# Mutating a nanobody against a HicB-like antitoxin

The target was a HicB-like antitoxin domain-containing protein from Companilactobacillus, and the binder was a nanobody (VHH). All structures and effects described here were computed, not measured. Residues are numbered sequentially along each chain, not by an antibody scheme.

Target: MKAVYPIIMRNCKRNYYPYFIDIPDFDISLHAEDPYSGMQAARHRIVDEIDMLAENGKNIPRSNYIIPTSYQADIITLVDVDTNEFYNEKFEHENERHLSYN

Starting design: QVQLVESGGGLVQAGGSLRLSCAASGRTSSINEMGWFRQAPGKEREFVAAIDLSDGTTYYADSVKGRFTISRDNAKNTVYLQMNSLKPEDTAVYYCAALFVVRYRGGGPVLVFYWGQGTQVTVSS

In silico complex, binder last:
Amino acid sequence: MKAVYPIIMRNCKRNYYPYFIDIPDFDISLHAEDPYSGMQAARHRIVDEIDMLAENGKNIPRSNYIIPTSYQADIITLVDVDTNEFYNEKFEHENERHLSYN
Amino acid sequence: QVQLVESGGGLVQAGGSLRLSCAASGRTSSINEMGWFRQAPGKEREFVAAIDLSDGTTYYADSVKGRFTISRDNAKNTVYLQMNSLKPEDTAVYYCAALFVVRYRGGGPVLVFYWGQGTQVTVSS
């Protein structure tokens, strides 16, 4: 399955992982160290979510080309996904410390 | 994955107290941080409180500092938010969050949010 979805990024001024990424069609959020890592993670998270929705017999959001209105976004962009492109190769890092919100 | 179940919301008079609970299940050993966010109608979801699960360090938004206390029971993977001296401006849906570090191939590490369903807190004057 090939699709396109908007993502919203803003710099939250955190000490670590300063970029907050929102994916409104899937109600997915994440923090990233930079926009590149944020976009890569967003593409993987969307594919994982599509696979989970399909597995549970739930509706999958159609492609969305509409840029959402947000007055607190630094970056709004579209990401393309292909559910046949990724193997779910991810690593858990239990020792990475997350700093406080200021 | 991980599942978060929130409880303890409700209606309370200004000056009152509530205690929220969030129970985590599934792959809970990989959670780096747990916390609480809130969202009032027409507003963005905002940070309330967090606890670092490695060392127990707690963090609070300025608007709740001194009134709210986050704590945990690691044996049950449950976090609590004790809310004292509640004000009408504390009225919101309160969401539990769990954050863990993930590295996807081709990118740097990210923190992935897992959200609870939310619990309504309403503070009447």

The starting nanobody sat on the target mainly through CDR3. Its Leu111 and Phe113 formed backbone hydrogen bonds with His31 and Ser29 of a target strand, while its Tyr104, Val110 and Val112 lay against the target helix carrying Ala41, His44 and Arg45. Each mutant was built from and compared with the reference, the best design up to that point.

1. N32Y/F113Y was predicted to strengthen binding and became the reference. In CDR3, Tyr113 kept the phenylalanine's contacts with target Phe20, Ser29, Leu30 and His31, and added a hydrogen bond to His31. In CDR1, Asn32 had grazed target Glu96, and Tyr32 also brushed Arg14, Tyr16 and Tyr17. The pose shifted, bringing binder Leu99 against target His31. The new hydrogen bond was a plausible contributor, but neither mutation was tested alone.

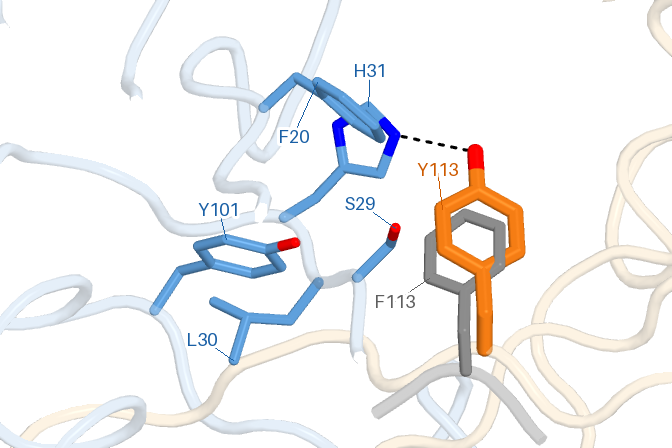
F113Y beside target Phe20, Ser29, Leu30 and His31, with the old side chain in gray, the new one in orange and target residues in blue. In every panel, a dashed line is a polar contact in that particular model; the text goes by what most predictions agree on, which may be fewer bonds.

2. I31S/Y104F sharply reduced predicted binding and left no reliable pose. Ile31 in CDR1 had made no consistent target contact, whereas Tyr104 in CDR3 had rested on target Ala41, His44, Arg45 and Lys90. Phenylalanine lacks only the hydroxyl, so these contacts did not readily explain the loss.

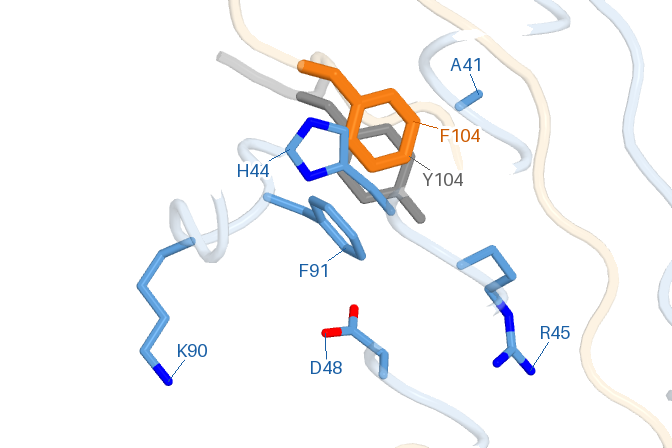
Y104F with target Ala41, His44, Arg45 and Lys90.

3. With Y32W/Y104S/P109L, predicted affinity fell steeply, and the binder could not be placed with confidence. Tryptophan enlarged a peripheral CDR1 residue, serine removed the ring from the target helix, and leucine replaced a CDR3 proline that had touched target Tyr17 and Leu99. Lost packing or a looser loop could have been responsible.

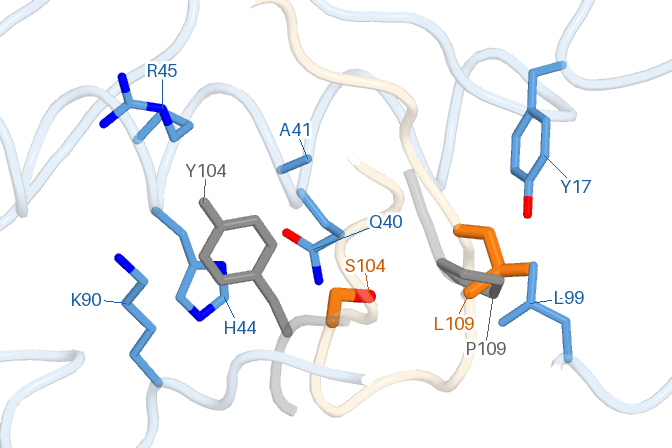
Y104S and P109L overlaid on the reference pose, near target Tyr17, Ala41, His44 and Arg45.

4. S30F/I31S/Y104T was predicted to be highly damaging, again without a dependable pose. Ser30 in CDR1 had only skimmed target Glu94 and Asn95, and threonine was probably too short to cover the helix as Tyr104 had. Three substitutions of Tyr104 had now fared badly, though always alongside other mutations.

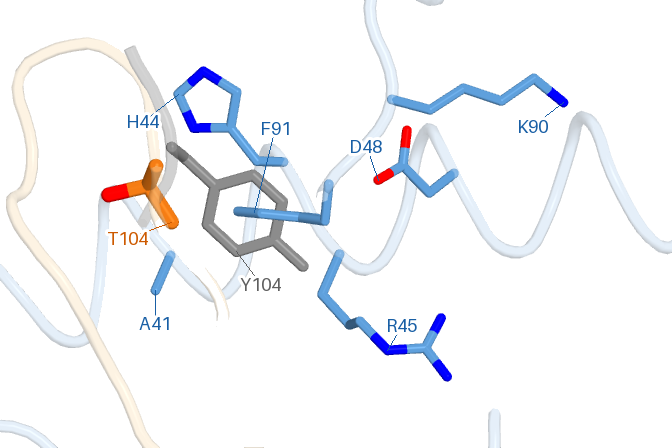
Y104T with target Ala41, His44, Arg45 and Lys90.

5. E33Y/S54Q was predicted to weaken binding. Glu33 in CDR1 had formed a salt bridge with target Arg14, and Ser54 in CDR2 had grazed target Arg97. Neither replacement held a contact. As the pose moved, binder Leu99 left target His31 and binder Tyr113 left target Phe20. The lost charge pair was the likelier cause.

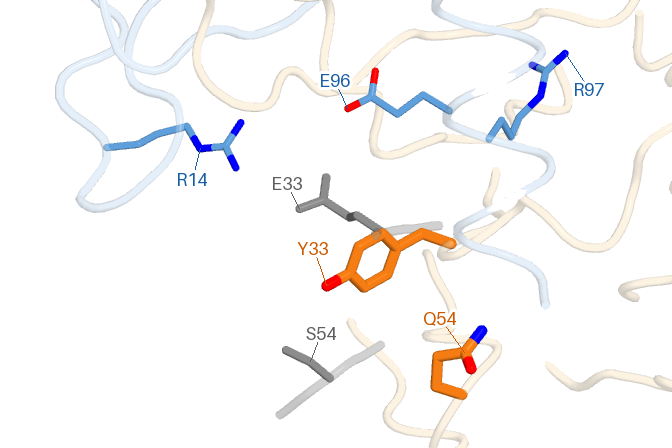
E33Y and S54Q near target Arg14, Glu96 and Arg97.

6. R105K was predicted to be tolerated, with essentially no change, so the reference stayed. At this CDR3 position lysine lay against target Glu89 as arginine had, suggesting that either long, positive side chain suited the acidic neighbor.

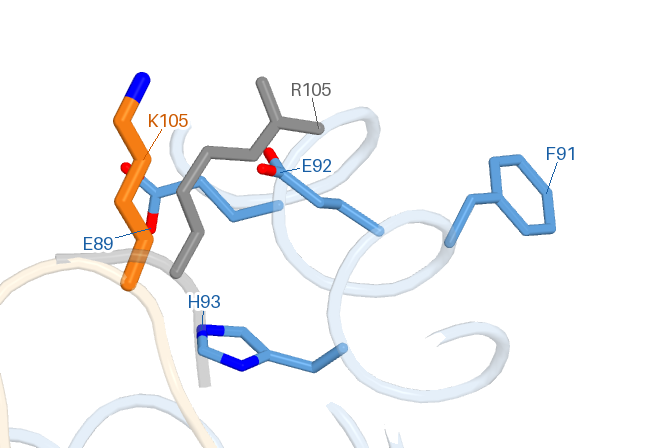
R105K beside target Glu89 and Phe91.

7. G107I improved predicted binding and was carried forward. The CDR3 glycine had made no lasting contact, while isoleucine reached target Tyr36, Gln40 and Ala41 in a shifted pose. The added hydrophobic side chain probably covered surface that glycine had left bare.

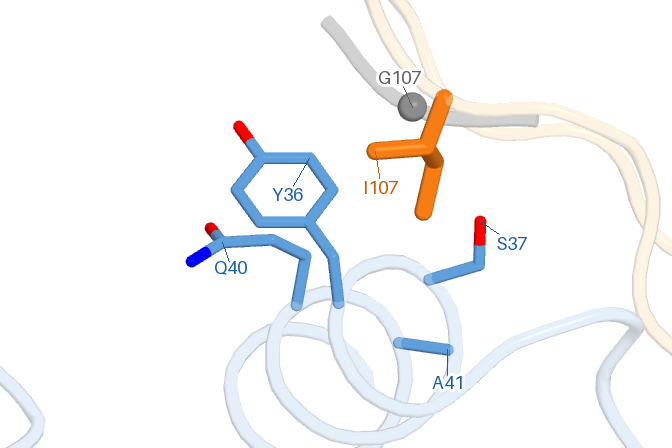
G107I with target Tyr36, Ser37, Gln40 and Ala41.

8. Predicted affinity rose with D52R/F100V/V110E, which became the reference. In CDR3, Val110 had touched target Ala32 and Ala41. Glu110 kept Ala41, hydrogen-bonded to His44 and formed a salt bridge with target Arg45, a good chemical match for this basic patch. In CDR2, Arg52 reached target Tyr16, where aspartate had held no contact. CDR3 position 100 stayed off the target. The pose shifted, placing binder Phe37 on target Phe20 and binder Tyr59 on target Arg14. Binder Tyr104 traded target Ala41 for Asp48, and binder Ile107 left target Tyr36 and Gln40. The gain could not be assigned to one mutation.

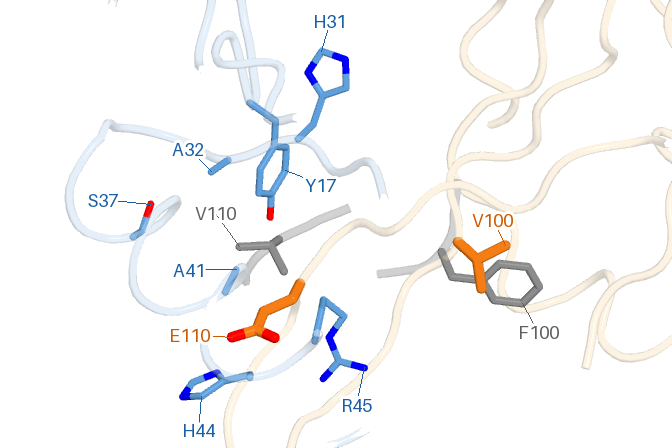
V110E and F100V, with target Ala32, Ala41, His44 and Arg45.

9. E110L/L111Y/Y113K was predicted to weaken binding greatly, and no convincing pose emerged. Leucine could not reproduce Glu110's polar bonds, tyrosine added bulk where Leu111 had met target Tyr17, and lysine removed the ring that had lain across the target strand. Any of these CDR3 changes might have mattered.

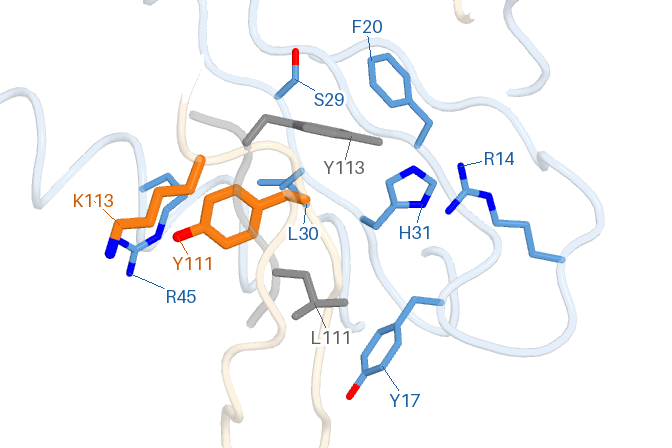
Y113K and L111Y overlaid on the reference pose, near target Tyr17, Phe20, Ser29 and His31.

10. L99S alone caused a large drop in predicted affinity, with no trustworthy pose. Leu99, near the start of CDR3, had leaned on target His31. Small, polar serine probably gave up that packing and perhaps some support for the loop.

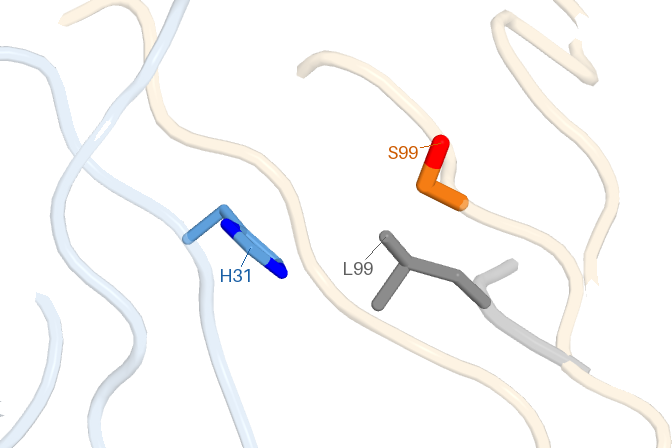
L99S beside target His31.

11. Predicted binding was much reduced by L99I/I107V/E110V, all in CDR3. Ile99 lost the contact with target His31. Val107 met target Ser37 and Gln40, whereas Ile107 had only brushed His44. Val110 returned to target Ala32 and Ala41, giving up the bonds to His44 and Arg45. In the altered pose, binder Glu33 and Tyr59 lost target Arg14, and binder Phe37 lost target Phe20. Small hydrophobic contacts apparently could not offset these losses.

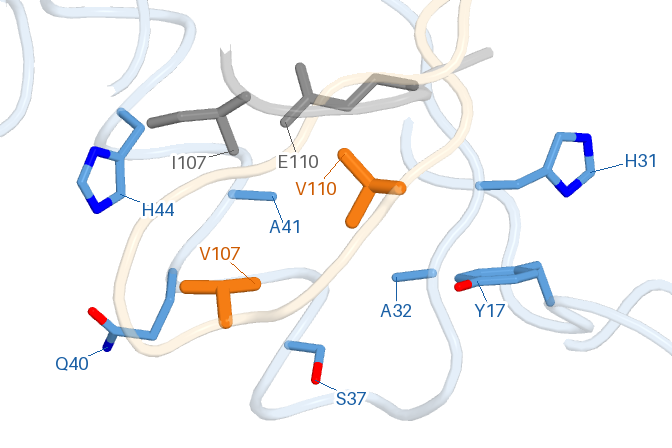
E110V and I107V with target Ala32, Ser37, Gln40, Ala41 and His44.

12. R52H/L111F was predicted to be damaging. His52 still touched target Tyr16. Phe111 kept leucine's contact with target Tyr17 and its backbone bond to His31, and now packed against His31 too. The pose shifted and binder Val112 gained target Leu30, so the contacts offered no clear reason for the decline.

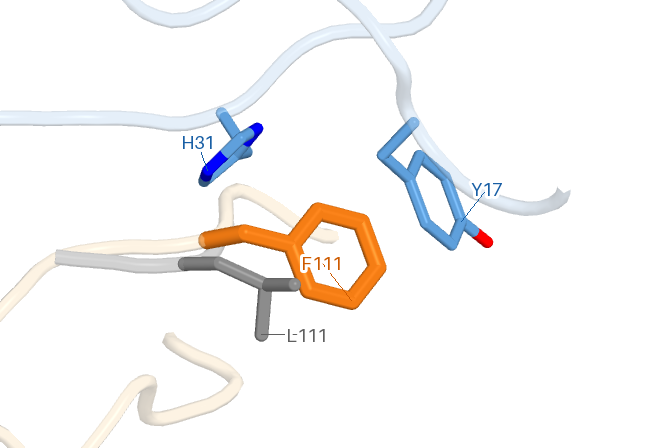
L111F with target Tyr17 and His31.

13. For E33I, predicted affinity fell sharply and the pose became uncertain. Isoleucine could not form the CDR1 salt bridge with target Arg14. This single mutation supported the inference from mutant 5 that the negative charge mattered.

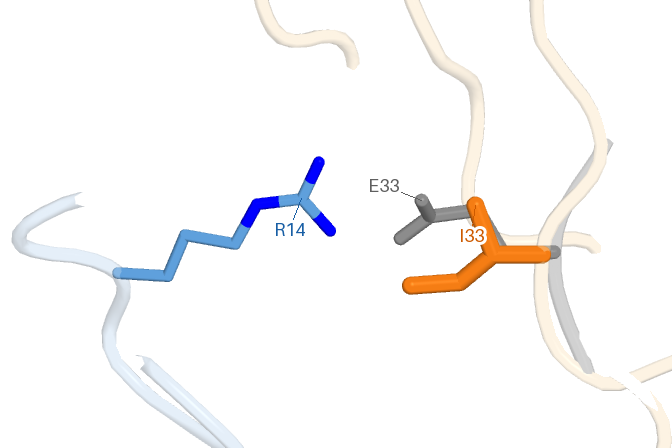
E33I overlaid on the reference pose, beside target Arg14.

14. L111Y was predicted to weaken binding substantially. The CDR3 tyrosine kept the backbone bond, packed against target Tyr17 and His31, and even hydrogen-bonded to Tyr17. However, the pose moved: binder Val112 gained target Leu30 while binder Tyr104 lost target Asp48. Together with mutant 12, this suggested that an aromatic ring here disturbed the wider fit despite adding local contacts.

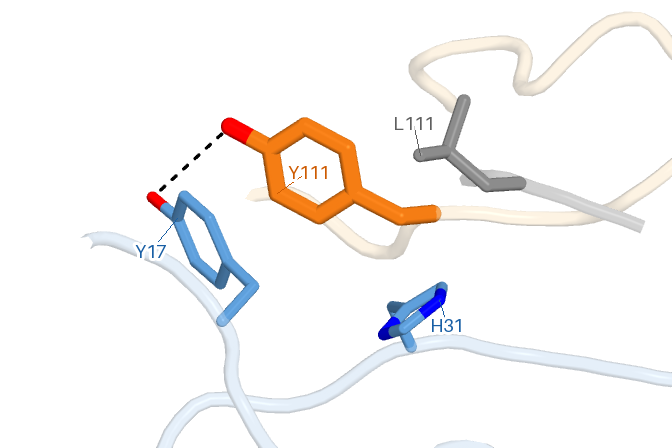
L111Y with target Tyr17 and His31.

15. Y59L/Y104V/E110M strongly reduced predicted binding and yielded no credible pose. It removed the CDR2 ring lying on target Arg14, the CDR3 ring lying on target His44 and Asp48, and the charge paired with target Arg45. Aliphatic side chains probably suited these polar partners poorly.

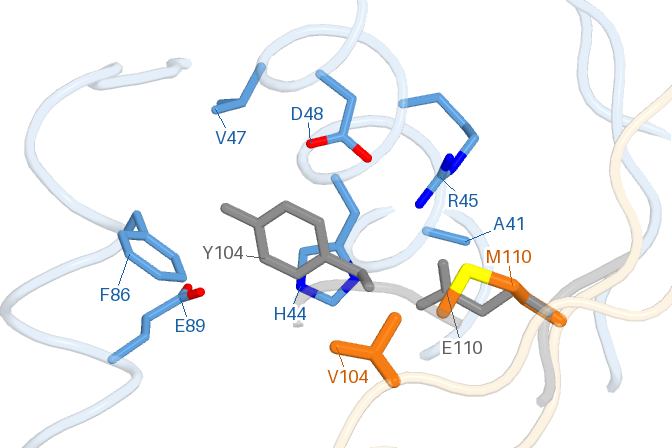
Y104V and E110M overlaid on the reference pose, near target Ala41, His44, Arg45 and Asp48.

16. Y59E/R105Y was predicted to be severely damaging, leaving the pose unresolved. In the reference, Arg105 in CDR3 formed a salt bridge with target Asp51 and touched Phe86, and tyrosine could not supply that charge. Glu59 in CDR2 might have paired with target Arg14, but any such benefit did not rescue the mutant.

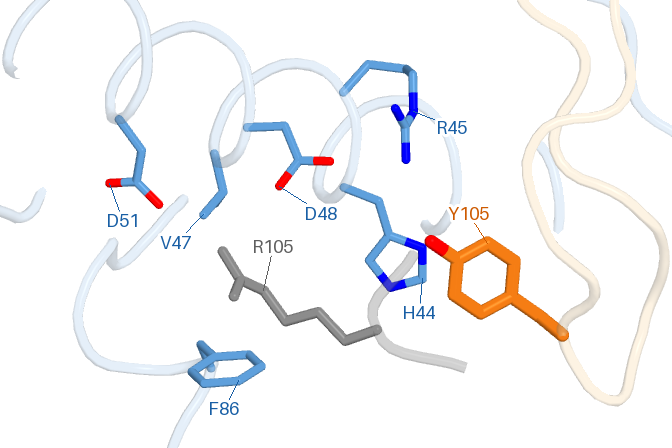
R105Y overlaid on the reference pose, near target Asp48, Asp51 and Phe86.

17. With A50K/E110L, predicted affinity dropped steeply and no reliable pose was found. Ala50 in CDR2 had lain just within reach of target Arg14, which might repel a lysine. Leucine again removed Glu110's capacity to bond with target His44 and Arg45. The two effects could not be separated.

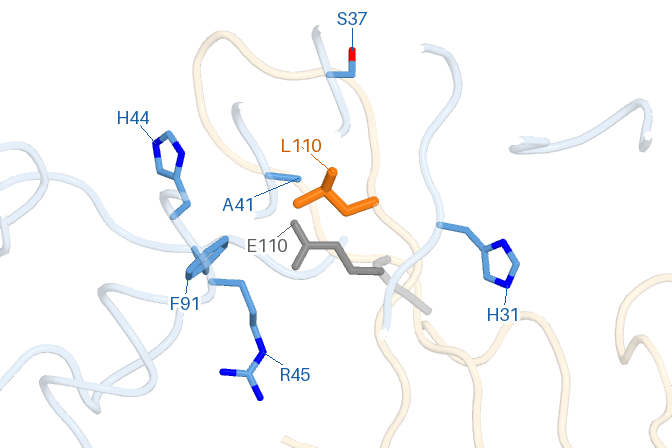
E110L with target Ala41, His44 and Arg45.

The best design was mutant 8, which carried N32Y/D52R/F100V/G107I/V110E/F113Y. Its predicted binding was far stronger than that of the starting design, and its interface was modelled with confidence.

Final design: QVQLVESGGGLVQAGGSLRLSCAASGRTSSIYEMGWFRQAPGKEREFVAAIRLSDGTTYYADSVKGRFTISRDNAKNTVYLQMNSLKPEDTAVYYCAALVVVRYRGIGPELVYYWGQGTQVTVSS

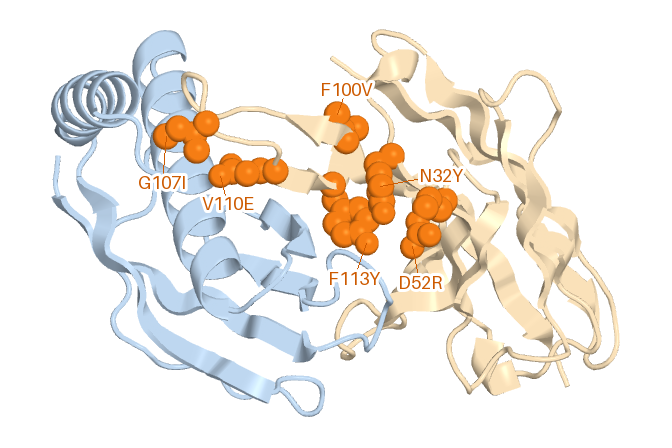
The final complex, with the target in pale blue, the binder in pale orange and side chains that differ from the start as orange spheres.

For this target, the predictions favor a CDR3 that pairs its backbone with target Ser29 and His31, with tyrosine at binder position 113 and leucines at 99 and 111. They also favor complementary charges: binder Glu33 against target Arg14, binder Glu110 against target His44 and Arg45, and a positive residue at binder position 105, where arginine met target Asp51. Binder Tyr104 on the helix and Tyr59 on target Arg14 appear worth keeping, and isoleucine was preferred to glycine at 107. In the final model, framework Phe37, Glu44 and Arg45 added contacts with target Phe20, Ser70 and Asp27, respectively.

The predictions argue against aromatic rings at binder position 111, serine at 99 and neutral replacements for Glu33, each supported by a single mutation. They also disfavor replacing binder Tyr59, Tyr104 or Glu110, although that evidence came only from combined mutations.